Fitting a nanobody to a galaxin-like protein

How can a binder cover a surface where aromatic rings and methionines lie among polar and charged side chains? This site on the Galaxin-like repeats domain-containing protein of Ridgeia piscesae poses that problem. All structures and outcomes here are computed rather than measured, with each effect judged by comparing how a structure-predicting model rates the interfaces.

Target sequence: MSRLQLVLCGLLLIACGSEGWFSDRKECSGTPYNSFTHLCCSDTLHEKTGFNDCCQGELYDKRTAFCWMSYSLMSYTLKCSGKPYHFRKEKCCGGQIMPTYDPSVDCCDGQIIDTSKYVCQKGNVKPL

Starting nanobody: QVQLQESGGGLVQAGGSLRLSCAASGTTSRILVSGWYRQAPGKEREFVATINLLGATKYADSVKGRFTISRDNAKNTVYLQMNSLKPEDTAVYYCAVLILDEGPDPELYTYWGQGTQVTVSS

Structure prediction before any mutation:
Amino acid sequence: MSRLQLVLCGLLLIACGSEGWFSDRKECSGTPYNSFTHLCCSDTLHEKTGFNDCCQGELYDKRTAFCWMSYSLMSYTLKCSGKPYHFRKEKCCGGQIMPTYDPSVDCCDGQIIDTSKYVCQKGNVKPL
Amino acid sequence: QVQLQESGGGLVQAGGSLRLSCAASGTTSRILVSGWYRQAPGKEREFVATINLLGATKYADSVKGRFTISRDNAKNTVYLQMNSLKPEDTAVYYCAVLILDEGPDPELYTYWGQGTQVTVSS
């Protein structure tokens, strides 16, 4: 919002007391919008949902992806021998997907092992 | 400890070419994204190019068609081929990588190189 617009707003209208009028007026392809309630992504205006955001012109869901350093959109989904997995919950062990938070399993040099029976020592599976 | 070593910078005349390299060492963890960023004197660091694990690339509008990012997974190295260089490309160029540490609580880490100077004379 320009200084002239703020002055005119302050001089002309009592109703011009909304914080949206004074704080954050942006344009999306020439259309003004309130950046507290909307976002502009690839010249299209979207309502904010608490989960959506824009990464270099690509609208995305923050629950499934992230924008690395504001420039590179990266899905939490990776592939393990062609099968999808979520790298915050799982990992790829020798072409097989395994949970990352399950203490009953571990990955030892590409082999999934049962930690109640085995231990991984320097990449070698050893019985307990 | 992850270390990034940039090379290939220098002085070149406008219209010339340079090839930057960034070799990553000290990790066997997955590199999810590699990128190049640049900072001219008195300006903020700006995006140049990225390449992700699947080979997908993105470029700043100012370098599209002139710059090509690529990588050699065997050498753990990312490259930036810079053609048709202009004086406005003069900057310190930084390599950056995003690494996934696949422990029990997976964490993402960003590492930066020390930078290499590119100077394009008119």
């Amino acid at each position: 919002m320009s200084r002239l617009q703020l002055v005119l707003c302050g001089l002309l209208l009592i109703a011009c007391g909304s914080e949206g009028w004074f704080s954050d007026r942006k344009e999306c392809s020439g259309t003004p919008y309130n950046s507290f309630t909307h976002l502009c992504c690839s010249d299209t205006l979207h309502e904010k949902t608490g989960f959506n955001d824009c990464c270099q012109g690509e609208l995305y869901d923050k629950r499934t992806a992230f924008c690395w350093m504001s420039y590179s959109l990266m899905s939490y989904t990776l592939k393990c021998s062609g099968k999808p997995y979520h790298f915050r919950k799982e990992k790829c062990c020798g072409g097989q997907i395994m949970p990352t938070y399950d203490p009953s399993v571990d990955c030892c040099d590409g082999q999934i092992i049962d930690t109640s029976k085995y231990v991984c020592q320097k990449g070698n599976v050893k019985p307990l | 400890q992850v270390q990034l070593q940039e090379s290939g910078g220098g002085l070149v005349q406008a219209g010339g070419s340079l090839r930057l390299s960034c070799a990553a060492s000290g990790t066997t963890s997955r590199i999810l994204v590699s990128g190049w960023y640049r900072q001219a004197p008195g300006k903020e660091r700006e995006f140049v190019a990225t390449i992700n694990l699947l080979g997908a690339t993105k470029y700043a509008d100012s370098v599209k068609g002139r710059f090509t990012i690529s990588r050699d997974n065997a050498k753990n190295t990312v490259y930036l081929q810079m053609n048709s260089l202009k004086p406005e490309d003069t900057a310190v160029y930084y390599c950056a990588v995003l690494i996934l540490d696949e422990g029990p609580d997976p964490e993402l880490y960003t590492y930066w190189g020390q930078g290499t100077q590119v100077t394009v004379s008119s």

Numbering is sequential along each chain, not by an antibody scheme. The starting nanobody, which is the current lead at the outset, meets the target through all three CDR loops and part of its framework.

1. Problem: What does L100K, in CDR3, do to the starting design? Solution: The variant scores below it. The binder's Leu100 rests against target Phe87, whereas with lysine the model finds no reliable pose. Putting a charge in place of that nonpolar contact is the probable cost.

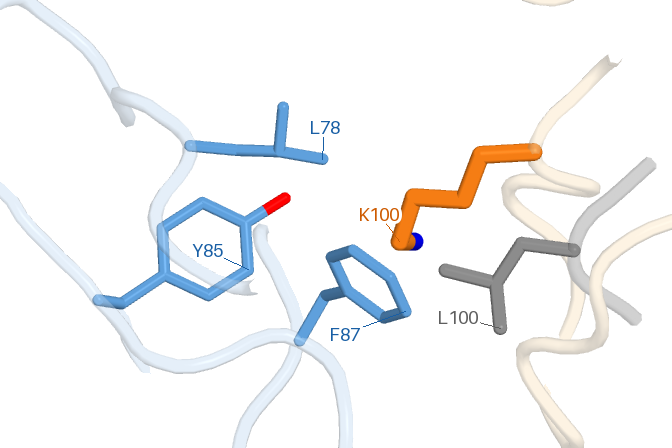
L100K near target Leu78, Tyr85 and Phe87, with the old side chain gray, the new one orange and target residues blue. In every panel, a dashed line is a polar contact in that particular model; only those that persist from model to model count as bonds in the text.

2. Problem: How do two aromatic changes in CDR2, T50Y and L53F, fare? Solution: The calculation disfavors the pair. Binder Tyr50 lies against target Tyr71 and Ser72, where threonine only grazes Trp68 and Ser72, and Phe53 adds target Met74 to the existing Leu78 contact. Elsewhere, contacts with target Phe87, Trp68 and Arg88 disappear, suggesting that the added bulk shifts the fit.

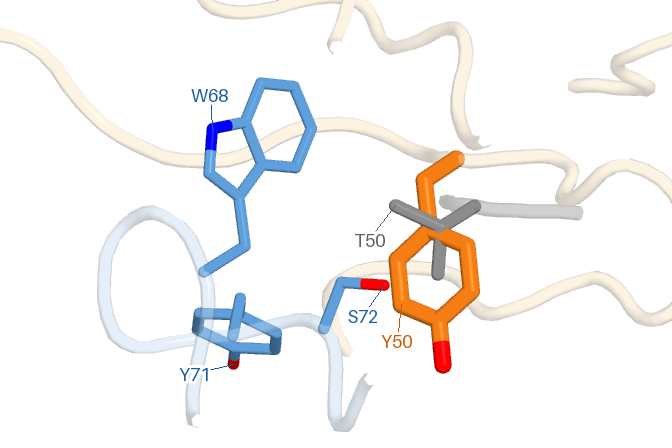
T50Y beside target Trp68, Tyr71 and Ser72.

3. Problem: What follows from E102W and T110F in CDR3? Solution: By the model, this variant is far less likely to bind. In the current lead, Glu102 touches target Lys91, while Thr110 hydrogen-bonds to target Trp68 and meets Met69. Phenylalanine cannot supply that side-chain bond, but with paired changes and no dependable pose, the cause stays open.

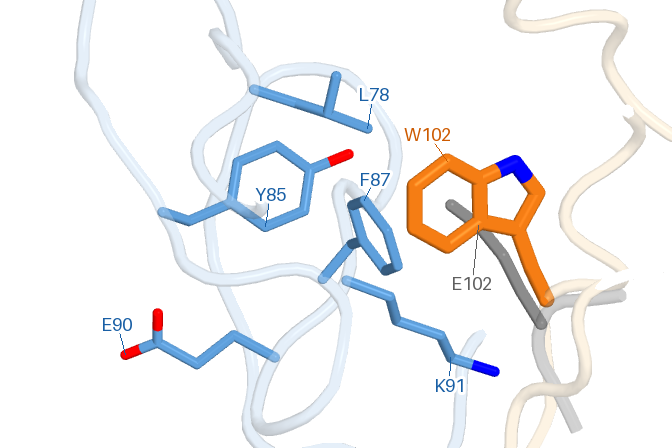
E102W laid onto the earlier design's pose, near target Phe87, Glu90 and Lys91.

4. Problem: Does R30K, which keeps the charge in CDR1, make a difference? Solution: It scores about level with the current lead and is not kept. Binder Arg30 hydrogen-bonds to target Tyr85, while lysine merely brushes Tyr85 and Leu78. Either that bond matters little, or a new contact between binder Val33 and target Met74 may compensate.

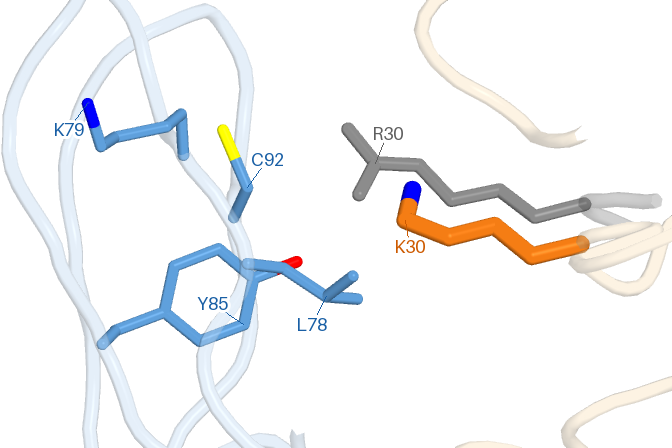
R30K with target Leu78, Lys79, Tyr85 and Cys92.

5. Problem: How does L100M, a nonpolar change in CDR3, compare? Solution: The variant is disfavored by the calculation. Methionine still meets target Phe87, but binder Glu102 and Pro106 no longer pack against target Lys91 and Arg88, respectively. Branched leucine may seat this loop better than flexible methionine or lysine.

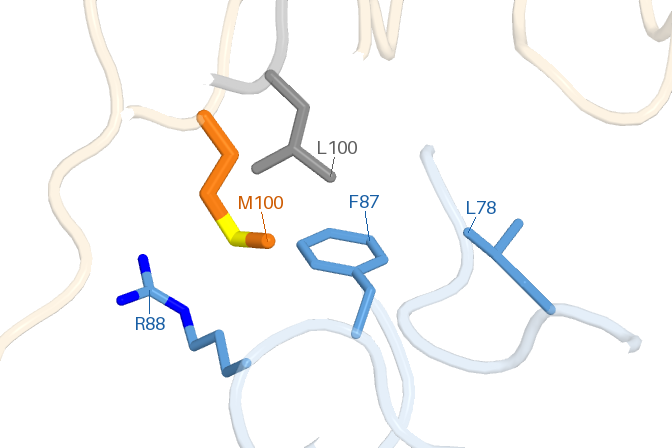
L100M near target Leu78, Phe87 and Arg88.

6. Problem: What comes of adding one carbon in CDR1 with V33I? Solution: The variant scores above the current lead and replaces it. Valine touches target Trp68, and isoleucine also reaches Ser72 and Met74, apparently filling spare room. Binder Leu53 gains contact with target Met74 too, and binder Lys58 hydrogen-bonds to the backbone of target Gln56.

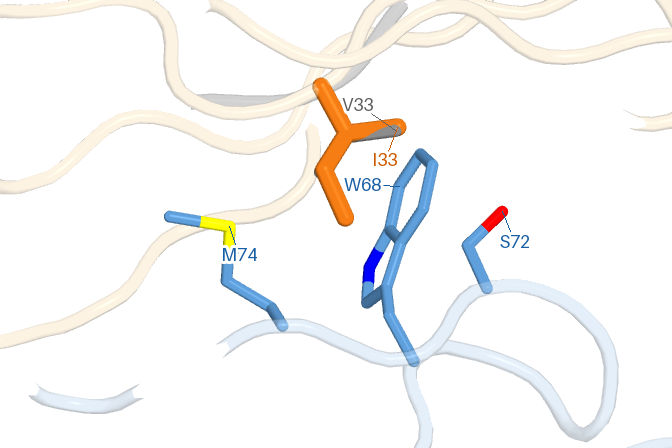
V33I beside target Trp68, Ser72 and Met74.

7. Problem: What happens when CDR1 takes both L32W and I33E? Solution: The calculation strongly disfavors this variant. In the current lead, Leu32 covers target Met74, Leu78 and Phe87, and Ile33 covers target Trp68, Ser72 and Met74. The variant cannot be placed with confidence. Crowding by tryptophan, burial of a charge, or both could be responsible.

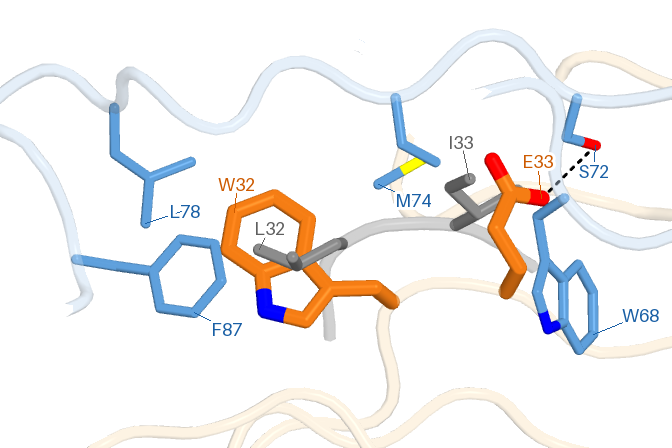
I33E and L32W among target Trp68, Ser72, Met74, Leu78 and Phe87.

8. Problem: How does a ring in CDR1, I33Y, perform? Solution: The model rates it less likely to bind. Tyrosine retains isoleucine's partners and adds a hydrogen bond to the backbone of target Leu73. However, binder Arg30, Leu32 and Leu53 lose their respective contacts with target Leu78, Phe87 and Met74, as though the ring displaces its neighbors.

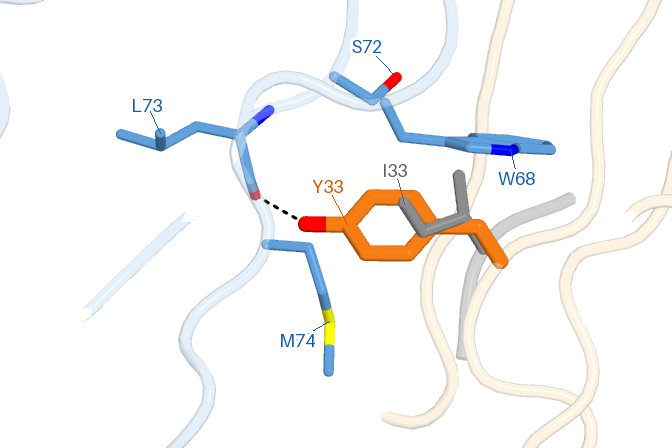
I33Y with target Trp68, Ser72, Leu73 and Met74.

9. Problem: What do D105Y and P106V do in CDR3? Solution: They are favored by the calculation, and both carry forward. Binder Val106 meets target Phe87 and Thr100, where proline meets Arg88 and Thr100. Position 105 has no stable partner before or after. Binder Asn52 also gains contacts with target Leu73 and Met74, so the interface may settle differently, but neither change can be credited alone.

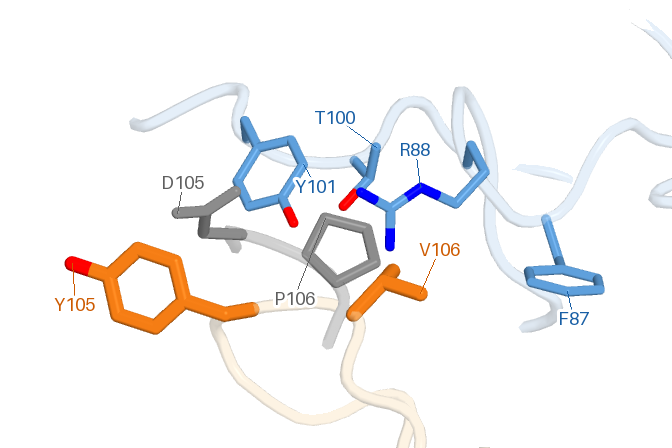
P106V and D105Y near target Phe87, Arg88, Thr100 and Tyr101.

10. Problem: What is the effect of L53I in CDR2 with Y109P in CDR3? Solution: This variant is more likely to bind, by the model, and becomes the current lead. Local contacts do not explain why: either residue at binder position 53 only skims target Met74 and Leu78, and position 109 holds no lasting contact. The effect may be indirect, since binder Thr50 now packs against target Trp68, and Val106 against target Arg88.

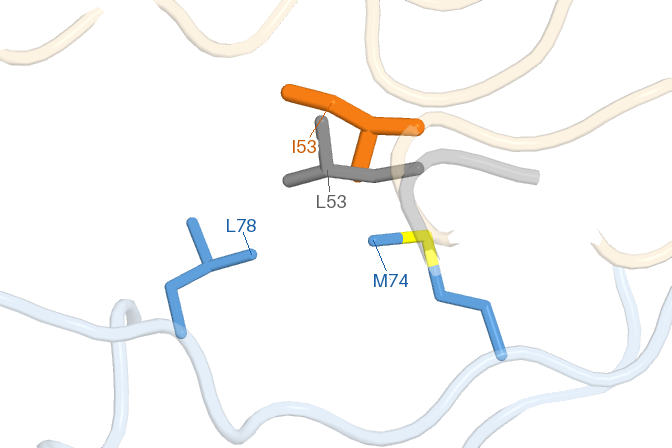
L53I beside target Met74 and Leu78.

11. Problem: How does CDR3 respond to L98F? Solution: The variant scores below the current lead. Both side chains lie against target Phe66 and Trp68, but binder Thr50 loses its hydrogen bond to target Ser72, and Val106 leaves target Arg88. The larger ring probably alters how the binder sits.

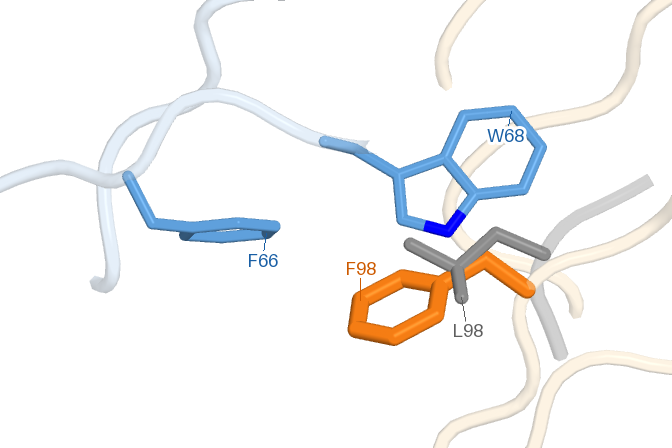
L98F with target Phe66 and Trp68.

12. Problem: What about A96D, at the base of CDR3? Solution: Predicted binding becomes less likely. Aspartate, like alanine, touches target Trp68, but shielding a carboxylate from water there is presumably costly. Binder Tyr37 also loses target Met69, and Thr50 loses target Trp68.

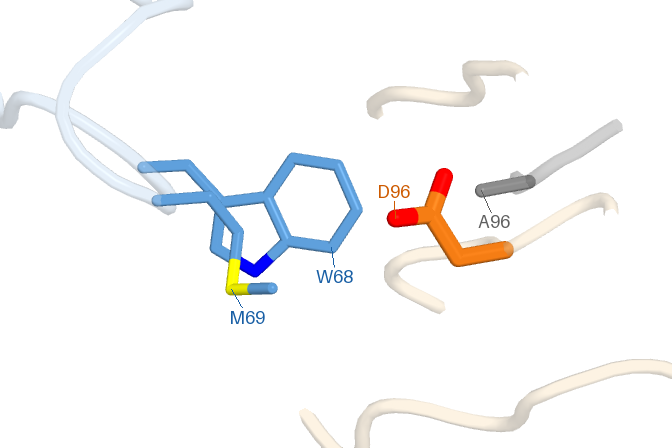
A96D near target Trp68 and Met69.

13. Problem: Where does combining L100K and L108F in CDR3 leave the design? Solution: It scores below the current lead. Both binder leucines contact target Phe87. Lys100 instead hydrogen-bonds to target Thr100 and the backbone of Phe87 and Glu90, while Phe108 spans target Phe87 and Arg88. The new bonds may not repay the lost leucine packing, consistent with L100K alone.

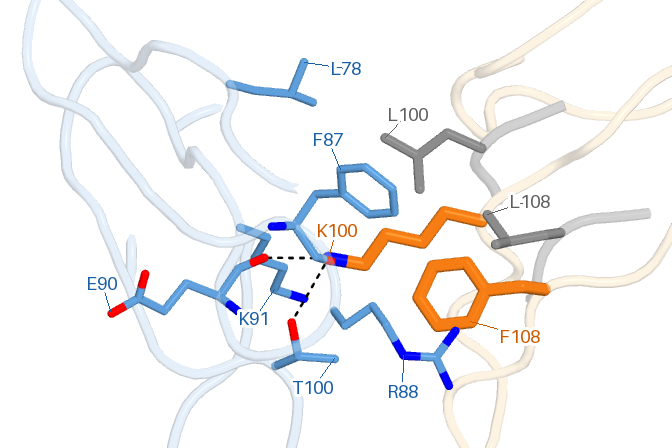
L100K and L108F among target Phe87, Arg88, Glu90 and Thr100.

14. Problem: What does L32W do by itself in CDR1? Solution: The variant scores far below the current lead. Binder Leu32 fits against target Met74 and Phe87, while tryptophan yields no trustworthy pose, probably for lack of room. This change could account for variant 7, leaving the effect of I33E unresolved.

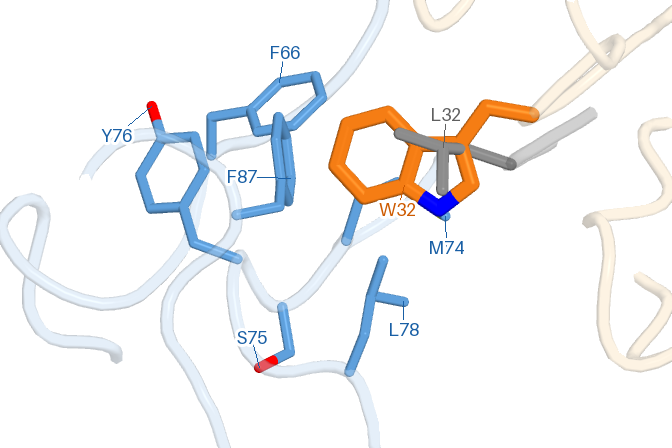
L32W near target Phe66, Met74, Leu78 and Phe87.

15. Problem: How do L32G in CDR1 and T50D in CDR2 fare together? Solution: The calculation disfavors them. Binder Gly32 gives up target Phe87 and scarcely reaches Met74. Asp50 preserves threonine's contact with target Trp68 and hydrogen bond to Ser72, but brings a charge beside the ring. Lost packing and the cost of dehydrating that charge are both plausible causes.

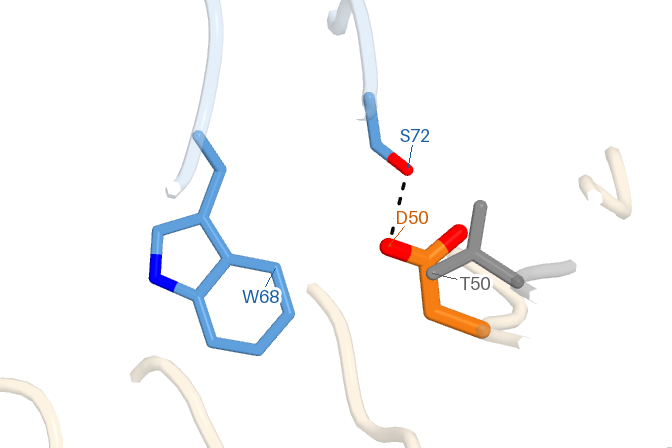
T50D beside target Trp68 and Ser72.

16. Problem: What results from T50R in CDR2 plus T110Y in CDR3? Solution: Binding is much less likely, by the model. Binder Arg50 forms a salt bridge with target Glu58, and Tyr110 lies against target Trp68 and Met69. Yet the threonines' hydrogen bonds to target Ser72 and Trp68 vanish, and binder Leu32, Tyr37 and Ala96 lose packing. Extra bulk may be prying the surfaces apart.

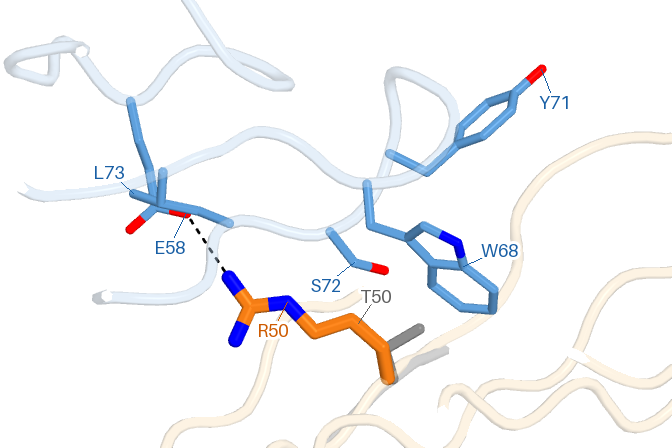
T50R with target Glu58, Trp68, Tyr71 and Ser72.

17. Problem: What if CDR3 carries L98P and P104R? Solution: The pair is heavily disfavored by the calculation. In the current lead, Leu98 covers target Phe66 and Trp68, while Pro104 just grazes target Thr100 and Tyr101. No convincing pose emerges for the variant. Adding one proline and removing another could reshape the loop, though their effects cannot be separated.

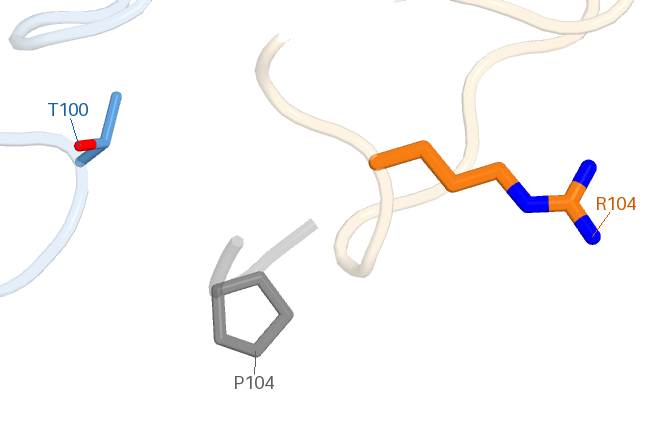
P104R laid onto the earlier design's pose, near target Thr100.

18. Problem: How do two acidic changes, N52D in CDR2 and L108E in CDR3, compare? Solution: They score below the current lead. Binder position 52 stays at the fringe of target Met74, while Glu108 trades leucine's contact with target Phe87 for a salt bridge to Arg88. That exchange may be a poor one, although N52D could also contribute.

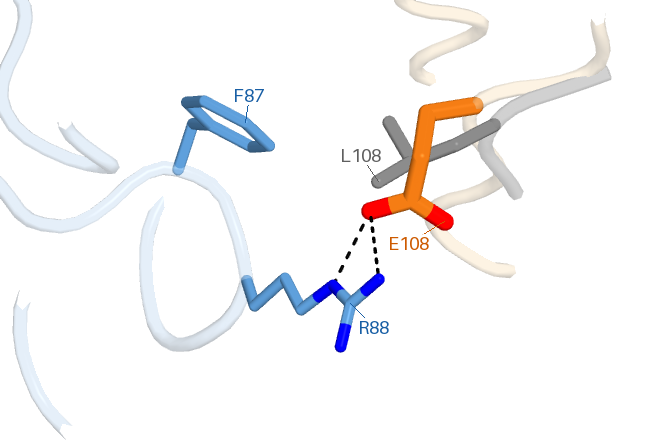
L108E beside target Phe87 and Arg88.

The best design overall is variant 10, which carries V33I, L53I, D105Y, P106V and Y109P. It scores far above the start, and its interface is predicted with moderate confidence.

Final nanobody: QVQLQESGGGLVQAGGSLRLSCAASGTTSRILISGWYRQAPGKEREFVATINILGATKYADSVKGRFTISRDNAKNTVYLQMNSLKPEDTAVYYCAVLILDEGPYVELPTYWGQGTQVTVSS

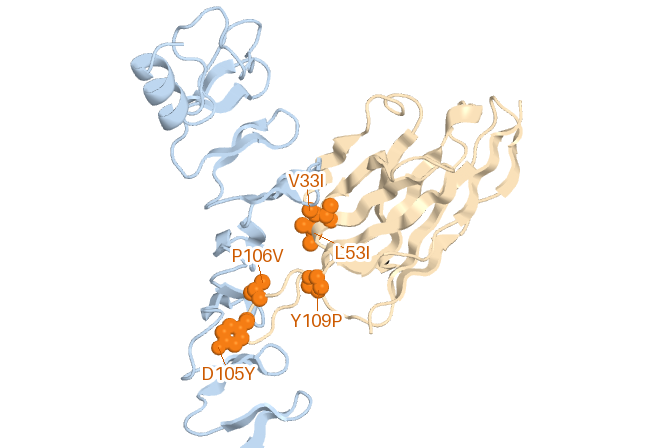
The whole final complex, with the target pale blue, the binder pale orange and side chains that differ from the start as orange spheres.

What does this target want from a binder? The predictions favor medium-sized aliphatic side chains over its nonpolar surface. Binder Ile33 and Leu98 cover target Phe66 and Trp68, with little Ala96 also against Trp68. Binder Leu32, Leu100, Val106 and Leu108 gather around target Phe87. Isoleucine at 33 is the only gain traced to a single change, as the others arrive in pairs.

Around this core, the favored design keeps small polar Thr50 and Thr110 for hydrogen bonds to target Ser72 and Trp68. Its Lys58 pairs with target Glu58, and its framework Tyr37, Phe47 and Trp112 cover target Met69 and Tyr71. Binder position 30 accepts arginine or lysine.

The predictions argue against large rings at binder positions 32, 33 and 98, charge at 96 and 100, and methionine at 100. Replacing Thr50 or Thr110 also looks risky, though that evidence comes only from paired changes. They generally favor preserving close nonpolar packing over adding a hydrogen bond or salt bridge at its expense.